# Design review: an antibody Fv against the putative monooxygenase YcnE

Target, putative monooxygenase YcnE: MIKIIAKNFVKKDKIEEVLKLSKELVEATVKEEGCISYEMYQDVKDNTILTMIETWENKETLTLHSQSEHFQRIVPTMSVFMEKPTEMNVYNKVL
Starting antibody, heavy and light variable domains: VH: EVQLQQSGVELVRAGSSVKMSCKASGYTFTKYFMNWVKQRPGQGLEWIGYNDPLIDTITYNEKFKGKTTLTVDKSSNTAYMQLRSLTSEDSAVYFCARADLFPGPGYFEYWGQGTTLTVSS VL: DIQMTQIPSSLSASLGDRVSISCRASQDIYKNVNWYQQKPDGTIKLLIYFASSLQSGVPSRFSGSGSGTDYSLTISNLEQEDIATYFCQQLFKVPLTFGGGTKLEIK

Predicted complex (target, then binder):
């Protein structure tokens, strides 16, 4: 079981566009085999920080997600709205 | 500064194997994909595959899956490509290329200088 | 597999010219197209990503455009240093694929 925390730093004037694209991404991703949870959170102190918190069964299901049609269509589109690269951290569940 | 330093020219016999390297510096090795690309003389580019050193996975172009083995050594920030059962068709320049998750694993932002492989009969 | 058809295969132009290189995908790739420059010494660098975004450090005389299946790279005010081979590449679907290349010469 793998947990992903992907912190996105969104350009100030692009928050609504990123949220719209992210909604489509979430709706498709939760249907994937091996997706346990896939939810986006907004930082309470800085509304330009949108964090995707994900849980995957294993590394293979995570790899297939990154190669999916919805990921490859939506994620690059969102990348032009980012202030800087995503901070991504990957965790194994230990408890 | 990001640098990808590839190993030197290889001259090898048909039927043998070769392993070439791509040493990365100037960034956190595990946060990026490492791709390999083949270029035959006077021809275009063919994608071979990539390692994701963050989650220890490999994605191959099916055309190369039986020909190549892609590995990484995180302690030395080095990616390796092994080619087996060499023929003259394997004579080419091979590039490593770093890609970010955004816009995707095919976003080849930084390239190594290339390793020339010549396979003799 | 997504085929990338790049035309022309070679191009001869004068200094100061505007030139365009075309790349067609065998299916919609949703702007998942990069353009690369390979200098005569063999070195490769990224010029354009996501169809039209200029990579940092690339001169503004390079531009990209397109959508759907049809994409192009334009070089305005051609300079001597632009002698190179240019490749388009789709990054929408594995296996990643490249166009056949366009060799640019200055007459």

Residues were numbered sequentially along each chain, not by an antibody scheme. The structures and the binding effects below were all computed by predictive models; none was measured, so treat them as reasonable guesses.

The site on the target combined a helical face, running from Lys59 through Gln67 to Val80, with the strand residues Met88 and Val90 and the loop from Met82 to Thr86. It was largely greasy, with polar spots at Thr63, Gln67 and Gln72 and a positive charge at Arg73.

In the starting model, heavy CDR-H2 lay along the helix and strand: Tyr50 and Thr59 hydrogen-bonded to target Gln67, Thr57 to Thr63, while Leu54 and Ile55 covered Val90. Heavy CDR-H3 placed Phe102 against Val75, Ser79 and Thr86, and Pro103 against Pro76. On the light chain, Tyr30 and Phe92 lay against Arg73, Asn32 hydrogen-bonded to the backbone of Gln72, and Phe50 covered Pro76 and Thr77. This antibody was the first baseline.

## 1. Heavy Leu54 and Leu101, light Tyr30

This design put arginine in place of heavy Leu54 (CDR-H2), alanine in place of heavy Leu101 (CDR-H3) and leucine in place of light Tyr30 (CDR-L1). The old residues touched target Val90, Met88 and Arg73, respectively.

Applied to the baseline, the three mutations were predicted to disfavor binding strongly, and the baseline stayed. The model gave no trustworthy placement, so new contacts cannot be read. One possible cause is the charge brought to greasy Val90, but the mutations were not separated.

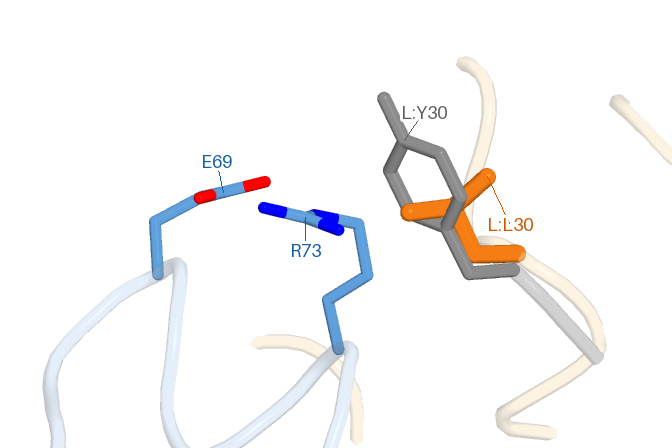
Leucine in place of light Tyr30, near target Glu69 and Arg73, laid onto the earlier pose; old side chain gray, new one orange, target residues blue. Here and below, any dashes link polar atoms that lie close in one sampled model; the description keeps to bonds found in a majority of the models.

## 2. Heavy Ala99, Pro103 and Gly104

Three CDR-H3 mutations came together: arginine in place of heavy Ala99, phenylalanine in place of Pro103 and threonine in place of Gly104. Only Pro103 had a steady contact, with target Pro76.

Should the binder carry all three, its affinity was predicted to rise by a large margin, and this design became the baseline. Phe103 kept to Pro76, Thr104 reached Ser79, and Arg99 still touched nothing steadily. The backbone hydrogen bond from heavy Ile55 to Lys59 was lost. The larger side chains probably covered more of the helix, though the gain belongs to the trio.

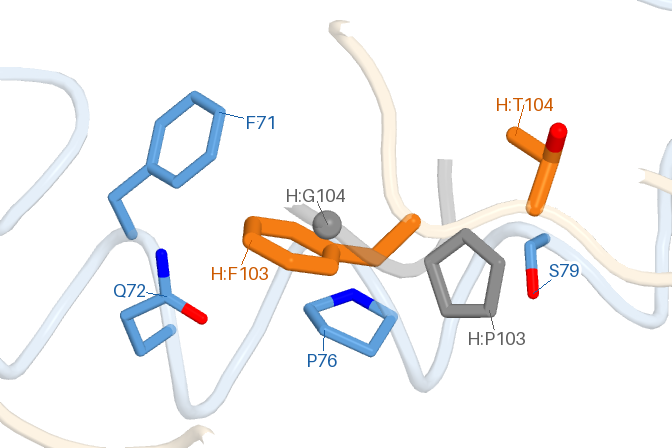
Phenylalanine in place of heavy Pro103 and threonine in place of heavy Gly104, near target Phe71, Gln72, Pro76 and Ser79.

## 3. Heavy Thr59 and light Val94

Aspartate took the place of heavy Thr59 (CDR-H2), which hydrogen-bonded to target Gln67, and isoleucine the place of light Val94 (CDR-L3), which only grazed Gln67.

With both mutations introduced, the predicted verdict for binding was severe impairment; the baseline was kept. Yet Asp59 still bonded to Gln67, Ile94 settled against the same residue, and heavy Ile55 and light Phe50 each gained a contact. The contacts do not explain the loss. The added negative charge may have been costly.

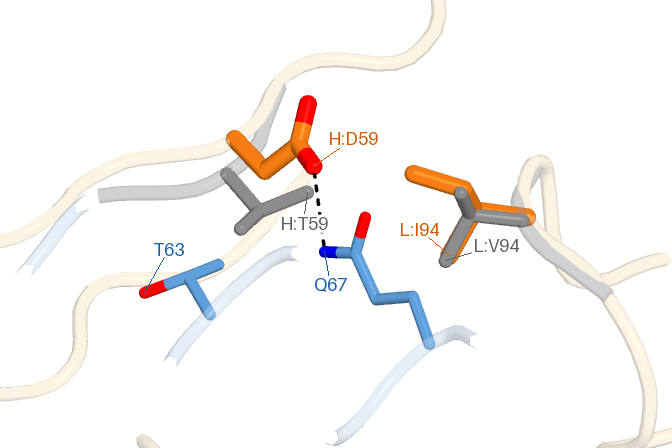
Aspartate in place of heavy Thr59 and isoleucine in place of light Val94, near target Thr63 and Gln67.

## 4. Heavy Asp56 and light Tyr30

Glutamate replaced heavy Asp56 (CDR-H2), which lay at the edge of target Lys59, and arginine replaced light Tyr30, which covered Arg73.

Applied to the baseline, this pair was predicted to disfavor binding strongly, so nothing was carried forward. No dependable pose emerged. Arginine facing the target's own Arg73 would set like charges together, a plausible cause, but glutamate's share is unknown.

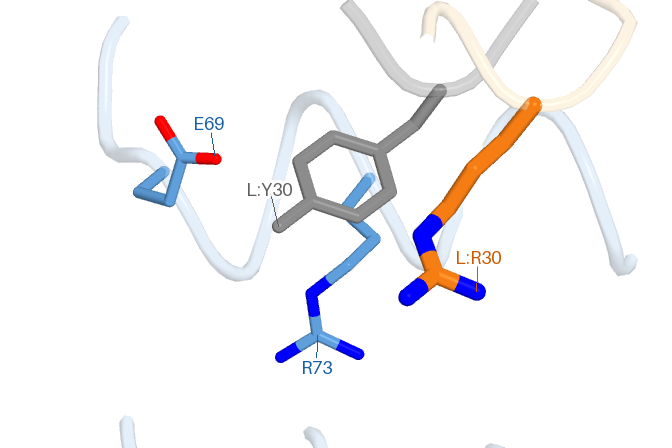
Arginine in place of light Tyr30, near target Glu69 and Arg73.

## 5. Heavy Pro53 and Phe102

Leucine went in place of heavy Pro53 (CDR-H2), which had no steady contact, and tyrosine in place of heavy Phe102 (CDR-H3), which lay against target Thr86 and Met88 in this baseline.

Should the binder carry both, its affinity was predicted to rise, and the design became the baseline. Tyr102 now touched Phe71, Val75 and Met88, while Leu53 remained without a steady partner. Heavy Leu54 gained Met88, Ile55 exchanged Lys59 for Val90, and Thr104 reached Pro85. The aromatic ring probably suited this greasy patch, but the pair was not split.

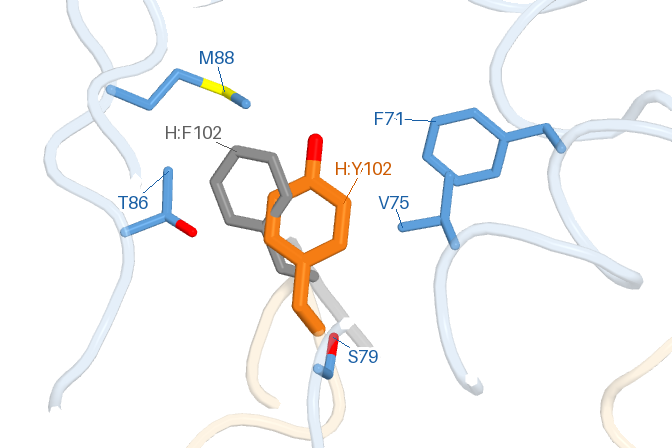
Tyrosine in place of heavy Phe102, near target Phe71, Val75, Ser79, Thr86 and Met88.

## 6. Heavy Tyr50 and light Tyr30

Isoleucine replaced heavy Tyr50 (CDR-H2), which hydrogen-bonded to target Gln67, and threonine replaced light Tyr30, still lying on Arg73.

With these two mutations introduced, the modelled verdict was severe impairment, and the baseline stood. Again the model could not place the interface reliably. Isoleucine's side chain cannot hydrogen-bond to Gln67, and threonine has no ring to cover Arg73; either loss could have contributed.

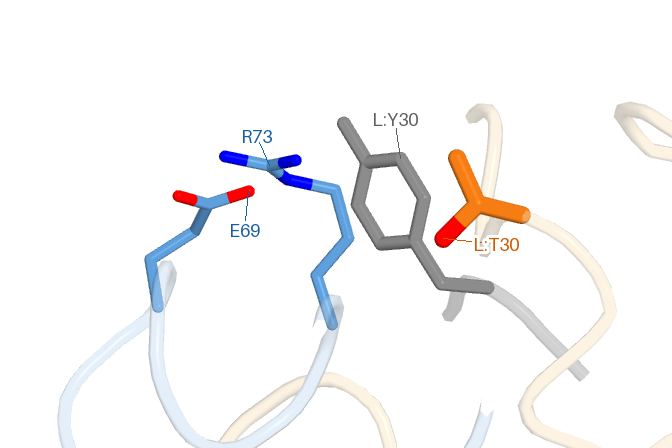
Threonine in place of light Tyr30, near target Glu69 and Arg73.

## 7. Heavy Thr104 and Pro105

Two neighbors in CDR-H3 changed: glutamine in place of heavy Thr104, which touched target Pro85, and tryptophan in place of heavy Pro105, which touched Met82 and Lys84.

Applied to the baseline, the pair was predicted to disfavor binding, and it was not kept. The whole binding pose shifted. Gln104 moved to Phe71 and Met88, Trp105 to Pro76, and Tyr102 gained Pro85. The bulkier side chains probably fitted only by displacing the loop.

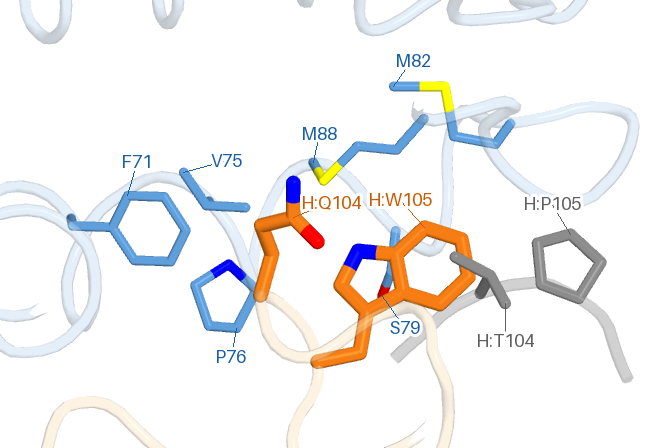
Tryptophan in place of heavy Pro105 and glutamine in place of heavy Thr104, near target Phe71, Val75, Pro76, Ser79, Met82 and Met88, with the old binder laid onto the new pose.

## 8. Heavy Leu101

A single mutation placed arginine in place of heavy Leu101 (CDR-H3), which had no steady contact in this baseline.

Should the binder carry it, its affinity was predicted to rise, and this design became the baseline. Arg101 itself only grazed target Met88. The gains lay elsewhere: heavy Ile55 reached Thr63, Tyr102 reached Thr86 and Thr104 reached Ser79. A charged side chain may simply suit this little-buried position better than a greasy one.

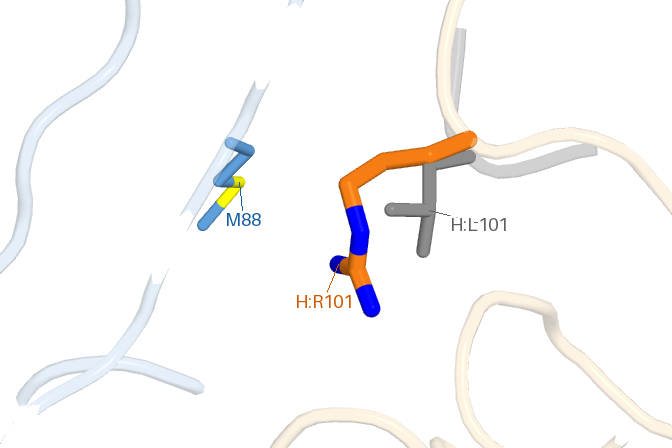
Arginine in place of heavy Leu101, near target Met88.

## 9. Heavy Tyr102 and Thr104

Phenylalanine replaced heavy Tyr102, which touched target Val75, Thr86 and Met88, and glycine replaced heavy Thr104, which touched Ser79, Met82 and Pro85.

With both introduced, the predicted verdict was no appreciable change, and the baseline was retained. Phe102 kept all three contacts, whereas Gly104 only skimmed Ser79; light Asn32 gained Pro76. The ring at 102 probably mattered more than its hydroxyl, though small opposing effects could have cancelled.

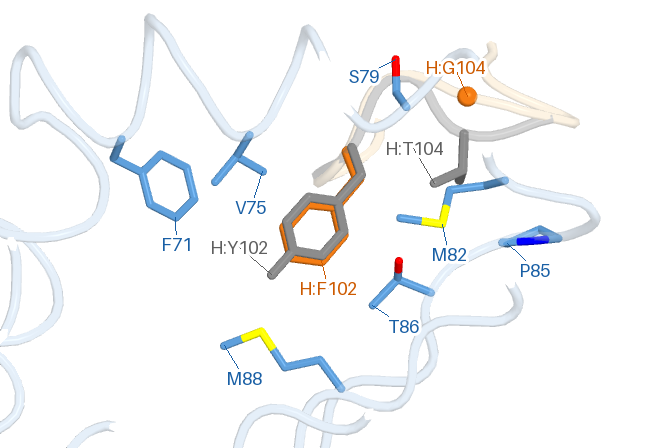
Phenylalanine in place of heavy Tyr102 and glycine in place of heavy Thr104, near target Phe71, Val75, Ser79, Met82, Pro85, Thr86 and Met88.

## 10. Heavy Arg99, Phe103 and Thr104

Glycine replaced heavy Arg99, which had no steady contact; proline replaced heavy Phe103, which lay on target Pro76; and glycine replaced heavy Thr104, which touched Ser79, Met82 and Pro85.

Applied to the baseline, the trio was predicted to disfavor binding strongly, and the baseline stayed. Pro103 touched Pro76 and Ser79, and Arg101 gained a hydrogen bond to Ser66. Gly104 merely brushed Gln72, however, and contacts from heavy Ile55, Asp56 and Tyr102 were lost. The reduced side-chain bulk probably loosened the loop's cover, but no single mutation can be blamed.

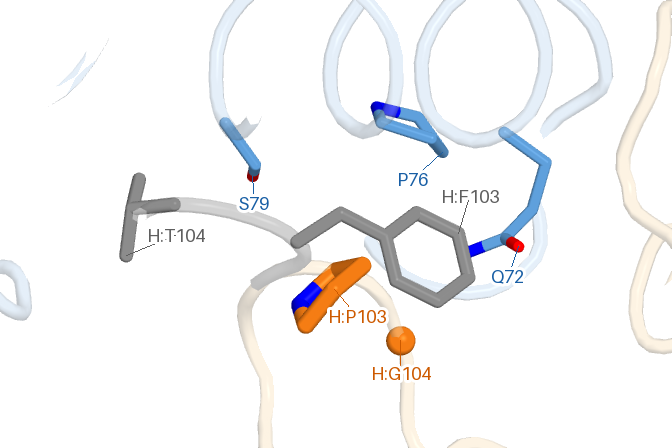
Glycine in place of heavy Thr104 and proline in place of heavy Phe103, near target Gln72, Pro76 and Ser79, with the old binder laid onto the new pose.

## 11. Light Asn32

Lysine stood in place of light Asn32 (CDR-L1), whose side chain hydrogen-bonded to the backbone of target Gln72.

Should the binder carry this mutation, its affinity was predicted to fall sharply; the baseline was unchanged. Lys32 touched Gln72 and Pro76 and hydrogen-bonded to Gln72, but no longer to its backbone, and light Phe50 lost Thr77. Losing asparagine's backbone bond is the likeliest cost.

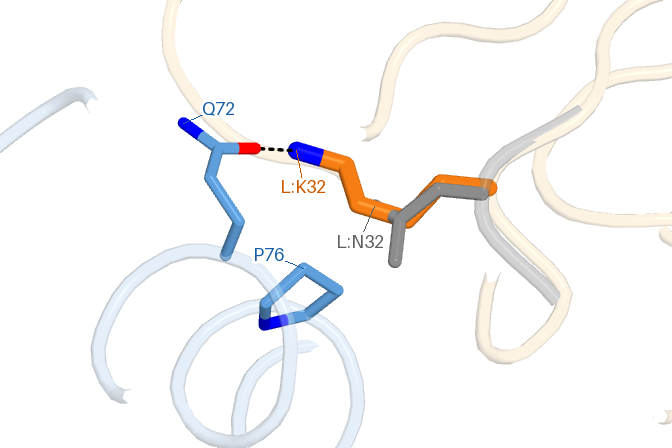
Lysine in place of light Asn32, near target Gln72 and Pro76.

## 12. Heavy Asp56 and Thr104, light Asn32

Threonine replaced heavy Asp56, whose backbone hydrogen-bonded to target Lys59; serine replaced heavy Thr104, which touched Ser79, Met82 and Pro85; and lysine replaced light Asn32, bonded to the backbone of Gln72.

With all three introduced, the computed verdict was severe impairment, and the baseline held. Thr56 kept the backbone bond, Ser104 kept only Ser79, and Lys32 made the same contacts as in the previous design. Lysine alone had already been predicted to cost as much, so it probably accounts for much of this loss.

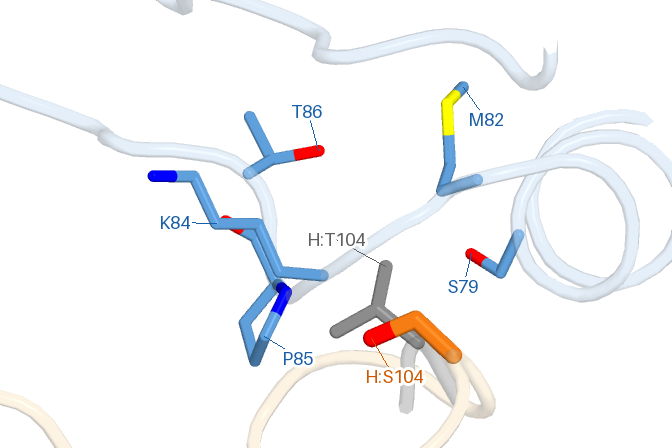
Serine in place of heavy Thr104, near target Ser79, Met82, Lys84, Pro85 and Thr86.

## 13. Light Asn32

Phenylalanine took the place of light Asn32, again removing the side chain that hydrogen-bonded to the backbone of target Gln72.

Applied to the baseline, this single mutation was predicted to disfavor binding strongly, and it was dropped. The model offered no reliable interface. Phenylalanine's side chain cannot replace asparagine's hydrogen bond, which probably hurt.

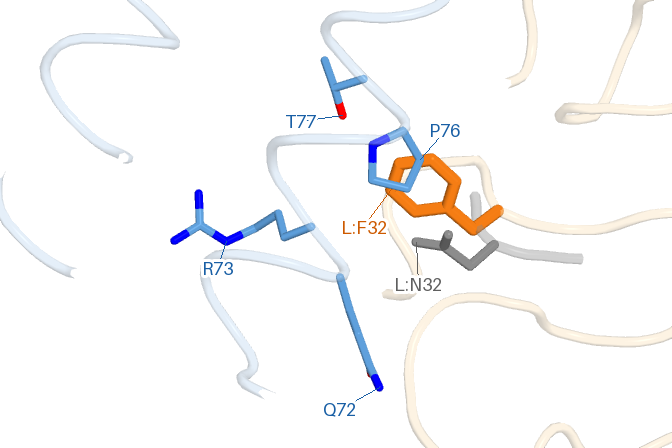
Phenylalanine in place of light Asn32, near target Gln72, Arg73, Pro76 and Thr77.

## 14. Heavy Thr59

Glycine replaced heavy Thr59, which hydrogen-bonded to target Gln67.

Should the binder carry this mutation, its affinity was predicted to fall, and the baseline remained. Gly59 made no steady contact. Heavy Thr57 also lost its hydrogen bond to Thr63, and Ile55 its contact there, while light Asn32 gained Pro76. Without a side chain, glycine could not replace threonine's polar contact.

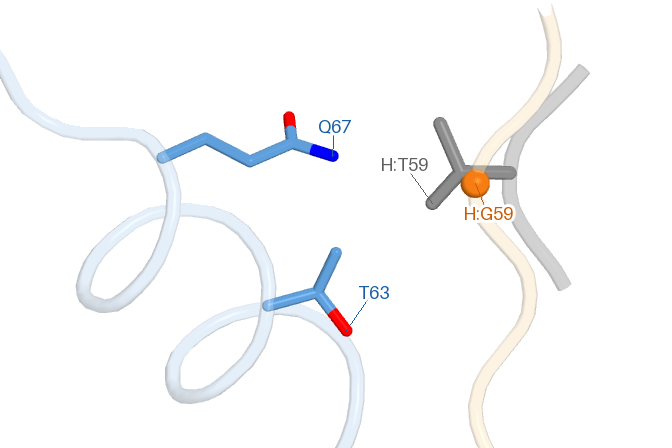
Glycine in place of heavy Thr59, near target Thr63 and Gln67.

## 15. Heavy Leu54 and Phe103

Glutamine replaced heavy Leu54, which covered target Met88 and Val90, and proline replaced heavy Phe103, which lay on Pro76.

With the pair introduced, the predicted verdict was essentially no change, and the baseline was kept. Gln54 hydrogen-bonded to the backbone of Met88 and stayed against that residue but lost Val90. Pro103 touched Pro76 and Ser79, light Asn32 gained Pro76, and Tyr102 lost Met88. The new polar bond may have offset the lost greasy contact.

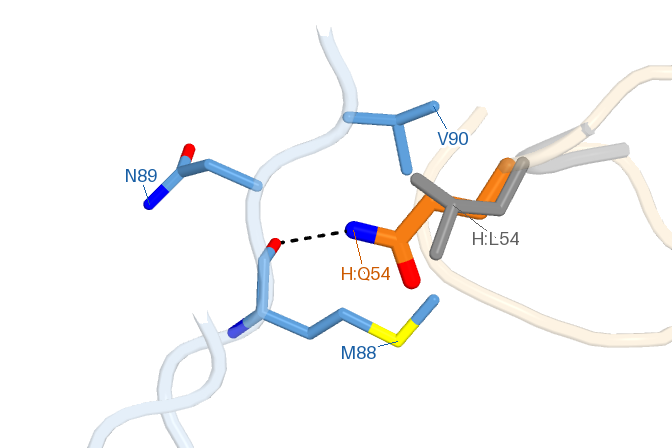
Glutamine in place of heavy Leu54, near target Met88, Asn89 and Val90.

## 16. Heavy Tyr102 and Phe103, light Phe92

Tryptophan replaced heavy Tyr102, which touched target Val75, Thr86 and Met88; serine replaced heavy Phe103, on Pro76; and tyrosine replaced light Phe92 (CDR-L3), which lay against Glu69, Gln72 and Arg73.

Applied to the baseline, the trio was predicted to disfavor binding strongly, and the baseline stayed. Trp102 moved to Ser66, Phe71 and Val75, Ser103 offered only a backbone hydrogen bond to Ser79, and Tyr92 lost Glu69. Heavy Ile55, Asp56 and Thr104 each lost a contact too. Tryptophan's size may have disturbed the loop, but the three effects cannot be separated.

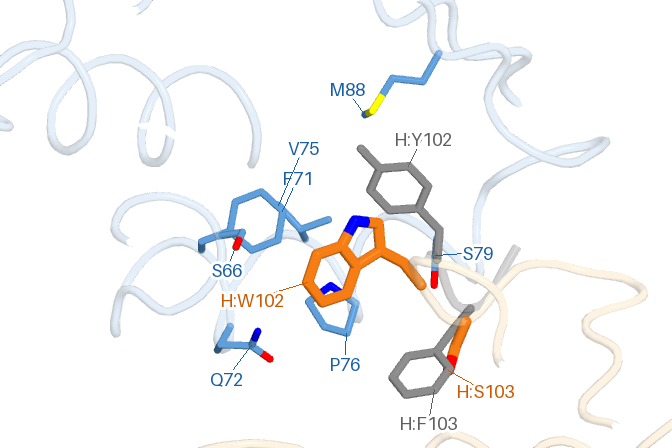
Tryptophan in place of heavy Tyr102 and serine in place of heavy Phe103, near target Ser66, Phe71, Gln72, Val75, Pro76, Ser79 and Met88.

## The best design and what this target wants

The overall best was design 8, predicted to bind far more strongly than the starting antibody. It carried heavy Leu53, Arg99, Arg101, Tyr102, Phe103 and Thr104, with the light chain unchanged.

Best design, heavy and light variable domains: VH: EVQLQQSGVELVRAGSSVKMSCKASGYTFTKYFMNWVKQRPGQGLEWIGYNDLLIDTITYNEKFKGKTTLTVDKSSNTAYMQLRSLTSEDSAVYFCARRDRYFTPGYFEYWGQGTTLTVSS VL: DIQMTQIPSSLSASLGDRVSISCRASQDIYKNVNWYQQKPDGTIKLLIYFASSLQSGVPSRFSGSGSGTDYSLTISNLEQEDIATYFCQQLFKVPLTFGGGTKLEIK

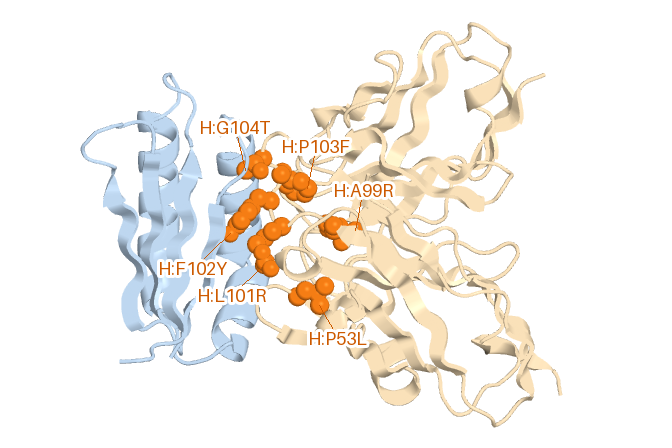
The whole complex of the best design, target pale blue and binder pale orange, with the side chains that differ from the start as orange spheres.

The predictions favor leaving light Asn32 alone. Lysine and phenylalanine each failed there as single mutations, so a side chain that hydrogen-bonds to the backbone of target Gln72 looks essential. Light Tyr30 should stay aromatic against Arg73: leucine, arginine and threonine all appeared in strongly disfavored designs, though always with other mutations.

In CDR-H2, heavy Thr59 is best kept small, polar and uncharged opposite Gln67. Glycine alone was worse, and aspartate, in a pair, sat in a much worse design despite keeping the bond. Heavy Tyr50 also serves Gln67, but its only test was in a pair. Heavy Leu54 appears more tolerant, since glutamine was accepted alongside another mutation.

In CDR-H3, position 102 favors a tyrosine or phenylalanine ring over the greasy patch around Val75 and Met88; tryptophan is doubtful. Arginine at 101 was favored on its own, even with little direct contact. Positions 103 and 104 accepted proline and glycine in separate neutral pairs, yet both sat in a poor trio with glycine at 99. That casts some suspicion on losing Arg99, without proving it. Bulk at 104 and 105 together is best avoided.

Finally, more contacts did not guarantee a better prediction: lysine at light 32 touched more of the target and still fared far worse.